Biochemist: The target is a DUF3263 domain-containing protein from Intrasporangiaceae.

Target sequence: MEELSARQRDILDFEAGTFAGAGSKEQAIRTRFGVGATNYYQQLNALLDSEAALAHDPLLVNRLRRLRARNQRSRTPRRNDFTEPTAAPGSPGPSHGGP

Starting minibinder: SLAEEVIEALKEAFKKPEEEFSLALAAVYLRFVGKLDRKSAEEVISFAKEEKSKSKGKIRNAIAIFITLVLGELGDVSDEELEEKYEELEKEPS

Co-folded model of the target and the binder:
């Protein structure tokens, strides 16, 4: 049976914490994990379907899975993972970034 | 039936050593999540409650968690309500 990696446990620990708004969370993700929000949420989404994660912290994982399901039915992103507007490609062109 | 499939999977999980029990139950839940209609889920919960009443310690708690997860499939209940249900299941006499 596969066990959780140190990275996977750290992701669960991070999700158990309290965050001040979505922008604050995405910056914390970059600081703690060294990746952008899209990559992080792809890892989280896979972890939420993991037997090891559910066995490790069943109520947390269940809460996150239920949140994911609600977001897929509501006004939040429609992708199969947790996608943020700031994670979208197509950064503003040079016309606005005038050096 | 779908309930019979879940109950058979649970019976196989119950054969696992104690240290593998939570992982085995998680595997069963994830195989069937989103697939249970109300009738099947209620039948699975009834079976699991009977097994919980025969169990103690970590095994009993793991079964209580499984029941809680399946209860979350039945209706539009809050996460707080599910945690309250789990606490009730923990308090029931063995």
């Amino acid at each position: 049976m596969e066990e959780l990696s140190a990275r996977q446990r750290d992701i669960l620990d991070f999700e158990a914490g309290t965050f001040a708004g979505a922008g604050s969370k995405e910056q914390a993700i970059r600081t703690r994990f060294g990746v952008g929000a899209t990559n992080y949420y792809q890892q989280l989404n896979a972890l939420l379907d993991s037997e090891a994660a559910l066995a490790h912290d069943p109520l947390l994982v269940n809460r996150l899975r239920r949140l994911r399901a609600r977001n897929q039915r509501s006004r939040t992103p429609r992708r199969n993972d947790f996608t943020e507007p700031t994670a979208a490609p197509g950064s503003p062109g040079p016309s606005h970034g005038g050096p | 039936s779908l309930a019979e499939e879940v109950i058979e999977a649970l019976k196989e999980a119950f054969k696992k050593p104690e240290e593998e029990f939570s992982l085995a139950l998680a595997a069963v839940y994830l195989r069937f999540v989103g697939k249970l209609d109300r009738k099947s889920a209620e039948e699975v919960i009834s079976f699991a409650k009977e097994e919980k009443s025969k169990s103690k310690g970590k095994i009993r708690n793991a079964i209580a968690i499984f029941i809680t997860l399946v209860l979350g499939e039945l209706g539009d209940v809050s996460d707080e309500e599910l945690e309250e249900k789990y606490e009730e299941l923990e308090k029931e006499p063995s």

Structural biologist: All structures and binding outcomes here are computed, not measured.

Biochemist: What does V33E+Y86L do to the binder?

Structural biologist: It is predicted to bind far more weakly. Originally, loop residue Val33 grazes target Arg65, and Tyr86 in helix 5 grazes target Leu59. The variant has no reliable placement, and those faint contacts don't explain the loss.

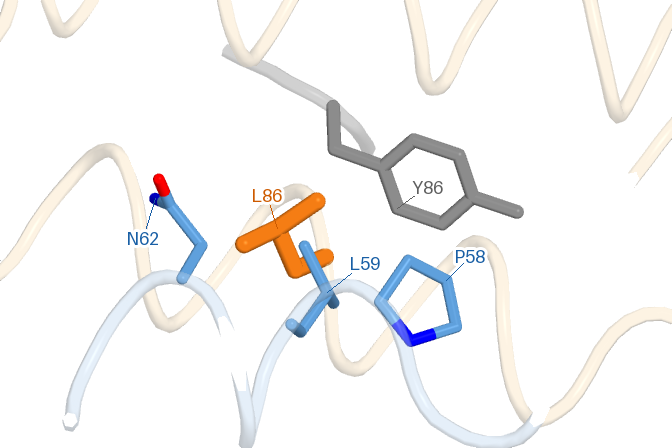
Y86L overlaid near target Pro58, Leu59 and Asn62, with the old side chain gray, the new one orange and target residues blue. Dashes in these pictures mark polar contacts in a single prediction; the description keeps to bonds found in a majority of the models.

Biochemist: And L23Q+Y86L?

Structural biologist: The pair is predicted to be very harmful. In helix 2, Leu23 packs against target Met1, Glu51, Ala52 and Ala55; glutamine keeps the middle two and hydrogen-bonds to the target's Glu2 backbone. Binder Leu86 meets target Leu59 and Asn62, but binder Val77 loses its backbone bond to target Arg66. The mixed changes identify no culprit.

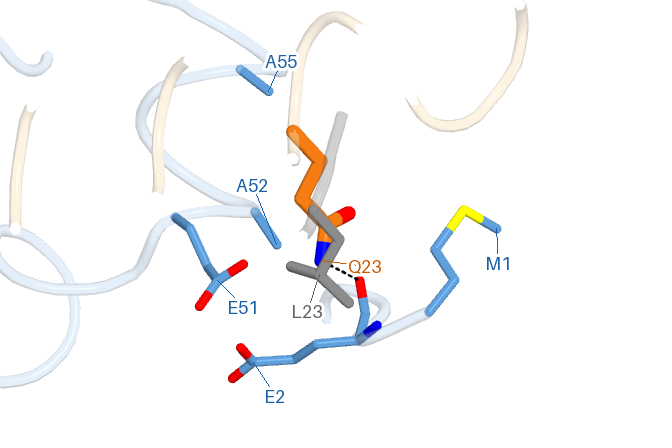
L23Q with target Met1, Glu2, Glu51, Ala52 and Ala55.

Biochemist: How does L69M+D79N fare?

Structural biologist: It is predicted to diminish binding sharply, leaving the pose uncertain. Leu69 in helix 4 lies against target Leu54 and Asn62, while Asp79 in helix 5 forms salt bridges with target Arg66 and Arg70. Neutral asparagine cannot supply that charge, a plausible cost, though methionine may contribute.

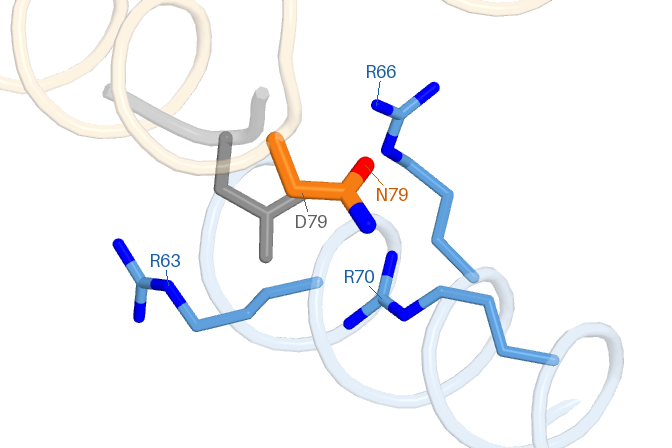
D79N overlaid near target Arg63, Arg66 and Arg70.

Biochemist: What about L82A+E83M, both in helix 5?

Structural biologist: Much weaker binding is predicted, with no dependable pose. Binder Leu82 rests against target Arg66, and binder Glu83 brushes target Arg63. Shrinking one and neutralizing the other may leave these arginines poorly matched.

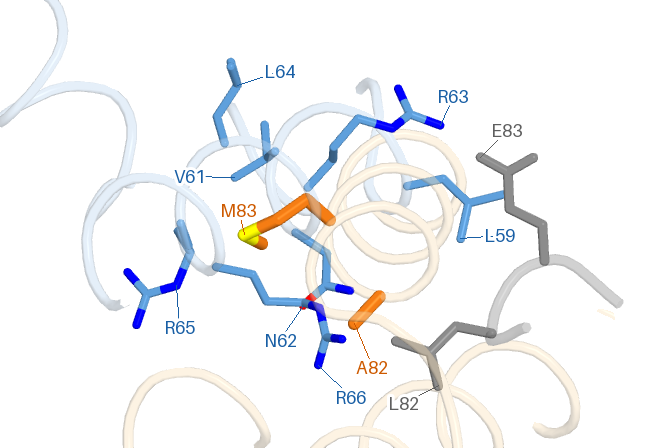
L82A+E83M overlaid near target Leu59, Arg63 and Arg66.

Biochemist: In helix 2, what comes of Y29F+L30K?

Structural biologist: That is predicted to be highly harmful, and the docking becomes uncertain. Both original side chains cover target Leu54, with Leu30 also touching target Glu51. Lysine may put charge against a nonpolar patch, but the loss of tyrosine's hydroxyl could matter too.

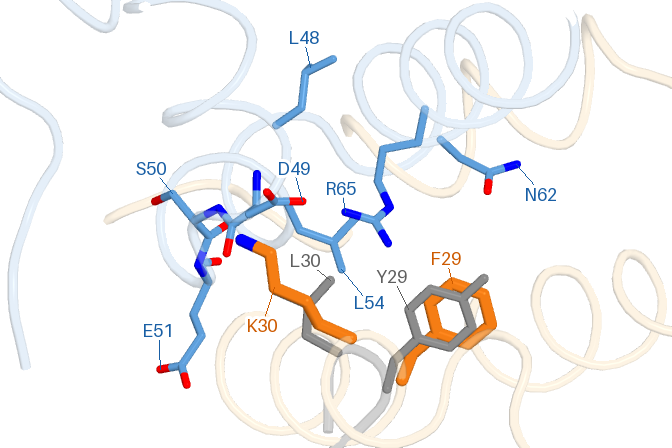
Y29F+L30K overlaid near target Glu51, Leu54 and Arg65.

Biochemist: And L23K+I65D?

Structural biologist: This variant is predicted to bind much more weakly, without a trustworthy pose. Both mutations swap a hydrophobic contact for a charge: binder Leu23 by target Met1 and Ala55, and Ile65 of helix 4 against target Pro58. Burying either charge would probably be costly.

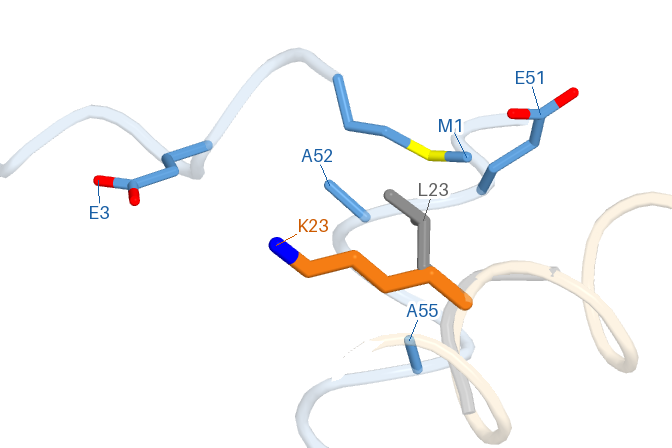
L23K overlaid near target Met1, Glu51, Ala52 and Ala55.

Biochemist: What happens with A27Y+G72Q?

Structural biologist: It is predicted to diminish binding greatly, and no clear arrangement emerges. Ala27 in helix 2 touches target Glu51, and the Gly72 backbone in helix 4 hydrogen-bonds to target Arg66. Larger side chains might crowd either close approach.

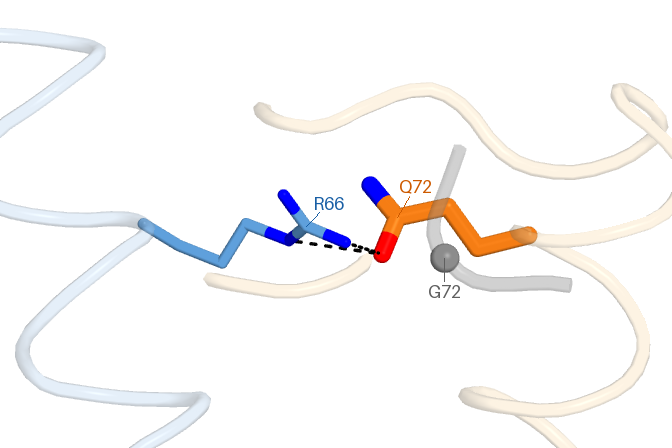
G72Q with target Arg66.

Biochemist: How about A26V+L82F?

Structural biologist: These are predicted to be very harmful together. Ala26 in helix 2 nestles among target Glu51, Leu54 and Ala55, and binder Leu82 meets target Arg66. Both replacements stay hydrophobic but grow, so shape may be the problem, although the new pose is too uncertain to tell.

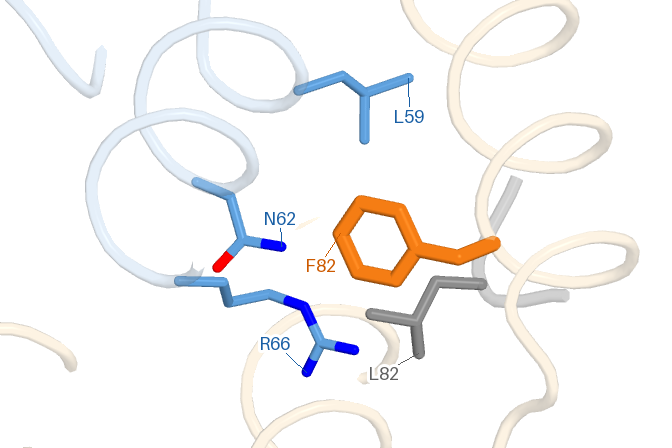
L82F overlaid near target Leu59, Asn62 and Arg66.

Biochemist: And A26S+S78N?

Structural biologist: Far weaker binding is predicted, with the placement unresolved. Binder loop residue Ser78 only skims target Arg66, whereas serine at 26 would bring a hydroxyl toward target Leu54 and Ala55. That spot may dislike polarity, though the loop mutation cannot be excluded.

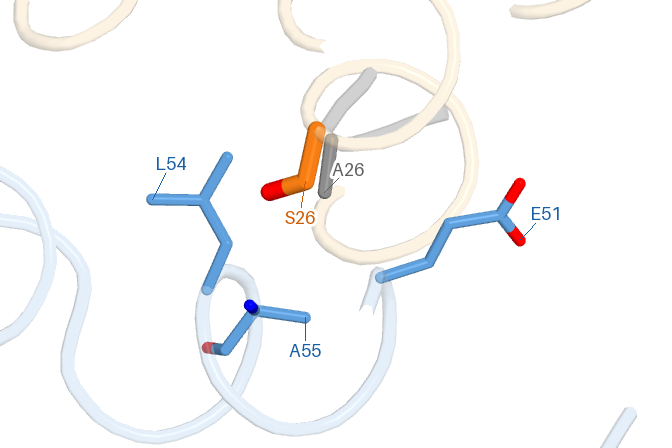
A26S overlaid near target Glu51, Leu54 and Ala55.

Biochemist: What does A26T+I65L give?

Structural biologist: It is predicted to diminish binding severely, with no credible pose. Threonine adds branching and polarity where binder Ala26 fits against the target helix, and leucine reshapes binder Ile65's contact with target Pro58. Repeated losses suggest position 26 suits alanine, but it never changes alone.

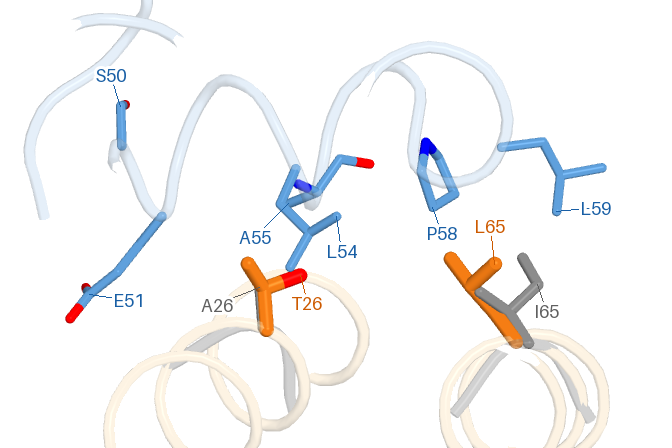
A26T+I65L overlaid near target Glu51, Leu54, Ala55 and Pro58.

Biochemist: What about S22A+L23Q?

Structural biologist: This is predicted to bind more tightly, and it becomes the working design. Binder residue 22 grazes target Ala55 before and after. Gln23 gives up leucine's contacts with target Met1 and Ala55, keeps Glu51 and Ala52, and hydrogen-bonds to the target's Glu2 backbone. That bond may help, and alanine may stabilize helix 2. L23Q also appears in the unfavorable pairing with Y86L, so context seems important.

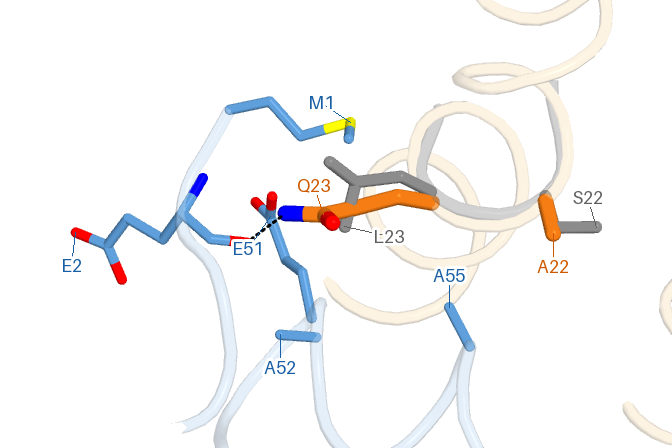
S22A+L23Q with target Met1, Glu2, Glu51, Ala52 and Ala55.

Biochemist: On that background, how does V33E+E90Q do?

Structural biologist: It is predicted to be harmful, so the working design stays. Binder Glu33 turns valine's glancing contact with target Arg65 into a salt bridge, while position 90 in helix 5 makes no lasting contact with either side chain. The contacts don't explain the decline, though exposed salt bridges often add little.

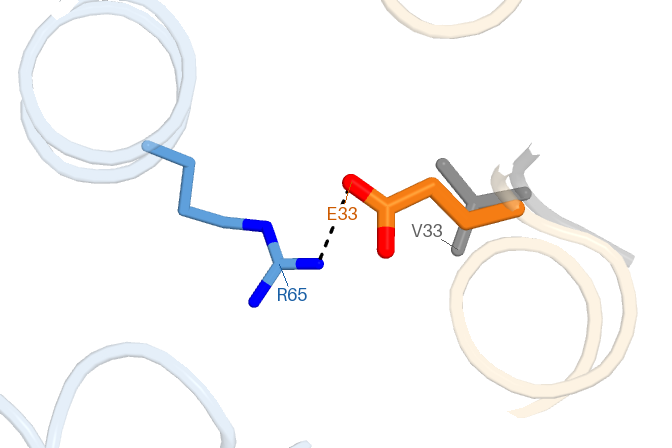
V33E with target Arg65.

Biochemist: And Y86L+E90Q?

Structural biologist: The pair is predicted to boost binding and joins the working design. Binder Tyr86 lies against target Leu59; leucine reaches Pro58 as well. Binder Gln90, unlike the unengaged glutamate, packs against both and hydrogen-bonds to target Asp57 and the Leu59 backbone.

Binder Glu83 gains target Leu59 and Arg63, and binder Leu30 gains target Arg65, while binder Val77 and Leu82 release target Arg66. Perhaps the smaller leucine lets helix 5 settle differently, with a neutral amide able to approach an aspartate that glutamate would repel.

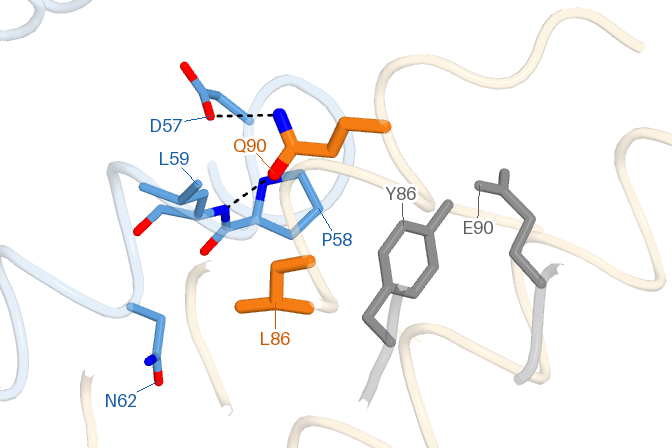
Y86L+E90Q with target Asp57, Pro58, Leu59 and Asn62, the old binder overlaid on the new pose.

Biochemist: What follows from A26M+L30Y?

Structural biologist: Binding is predicted to be much weaker, and the pose is undetermined. Binder Ala26 and Leu30 both contact target Glu51 and Leu54. Two bulkier side chains may hold helix 2 away from that surface.

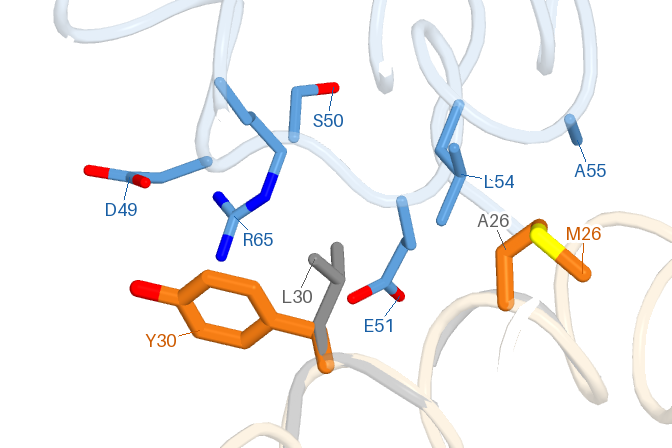
A26M+L30Y overlaid near target Glu51, Leu54, Ala55 and Arg65.

Biochemist: And Q23K+Q90E?

Structural biologist: That is predicted to diminish binding substantially. Binder Lys23 keeps the bond to the target's Glu2 backbone and touches Glu51, but loses Met1 and Ala52. Binder Glu90 loses all of glutamine's contacts, consistent with repulsion from target Asp57. Either mutation could contribute.

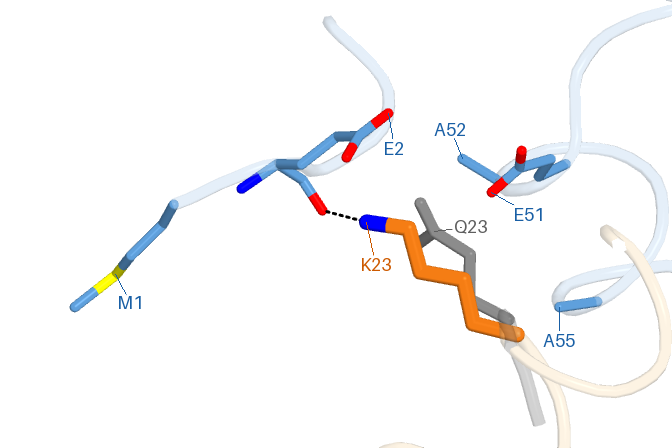
Q23K with target Met1, Glu2, Glu51, Ala52 and Ala55.

Biochemist: How does E83L+Q90I compare?

Structural biologist: It is predicted to be strongly harmful. Binder Leu83 still touches target Leu59 but cannot form glutamate's salt bridge with target Arg63. Binder Ile90 makes no sustained contact, and binder Leu86 loses target Pro58. Hydrophobic groups seem poor substitutes for these polar interactions.

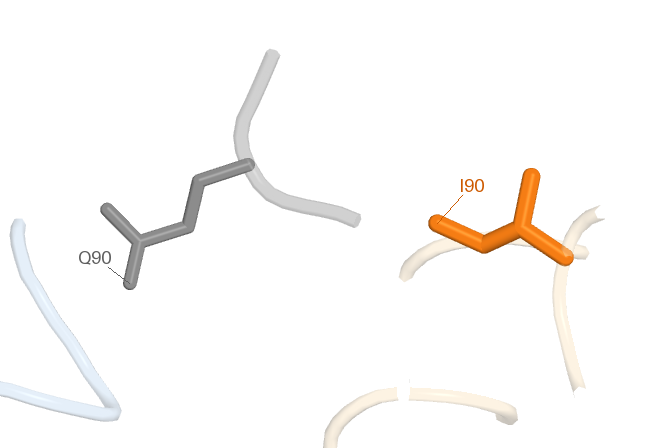
Q90I, with the old binder overlaid on the new pose and no target residue close enough to draw.

Biochemist: What about L69D+E83D?

Structural biologist: This is predicted to bind far more weakly, with no convincing placement. Aspartate at binder position 69 would put charge where leucine covers target Leu54. At binder position 83 it keeps the charge but may be too short to bridge to target Arg63.

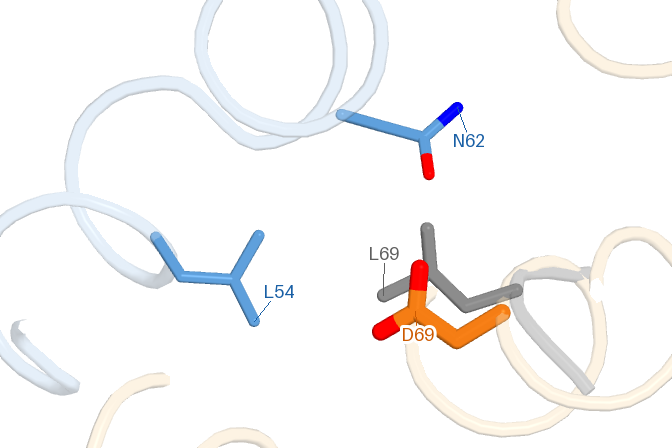
L69D overlaid near target Leu54 and Asn62.

Biochemist: Which design is best overall?

Structural biologist: The one carrying S22A+L23Q+Y86L+E90Q, predicted to bind far more tightly than the start, with a confidently modelled interface.

Final sequence: SLAEEVIEALKEAFKKPEEEFAQALAAVYLRFVGKLDRKSAEEVISFAKEEKSKSKGKIRNAIAIFITLVLGELGDVSDEELEEKLEELQKEPS

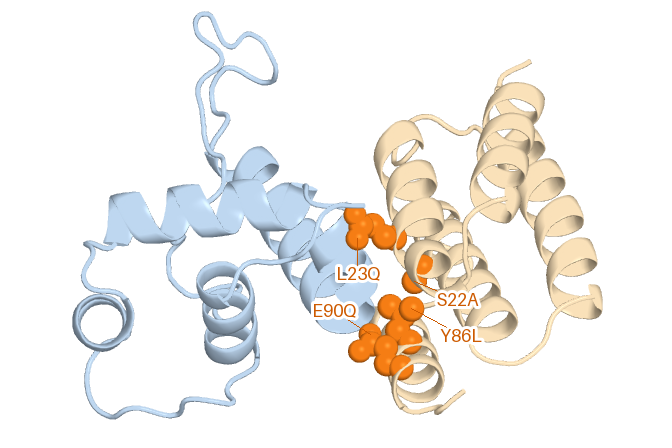
The final complex, with the target pale blue, the binder pale orange and side chains that differ from the start as orange spheres.

Biochemist: So what does this target want from a binder?

Structural biologist: The predictions favor a closely fitted nonpolar center: small Ala26 and Ala27 against the target's Glu51 to Ala55 stretch, Tyr29, Leu30 and Leu69 over target Leu54, and Ile65 and Leu86 against target Pro58.

Around it, they favor binder Asp79 facing target Arg66 and Arg70, Glu83 facing target Arg63, and the Gly72 backbone bonding to target Arg66. Binder Gln23, accompanied by Ala22, reaches the target's Glu2 backbone, and binder Gln90 reaches target Asp57. Leu86 and Gln90 appear to work together, since every variant with only one is predicted to bind more weakly than the design it comes from.

They disfavor added bulk or charge in the center, removing the acids opposite the arginines, and replacing Gln90 with an acidic or hydrophobic residue. Because the mutations all come in pairs, each single-position preference remains an inference.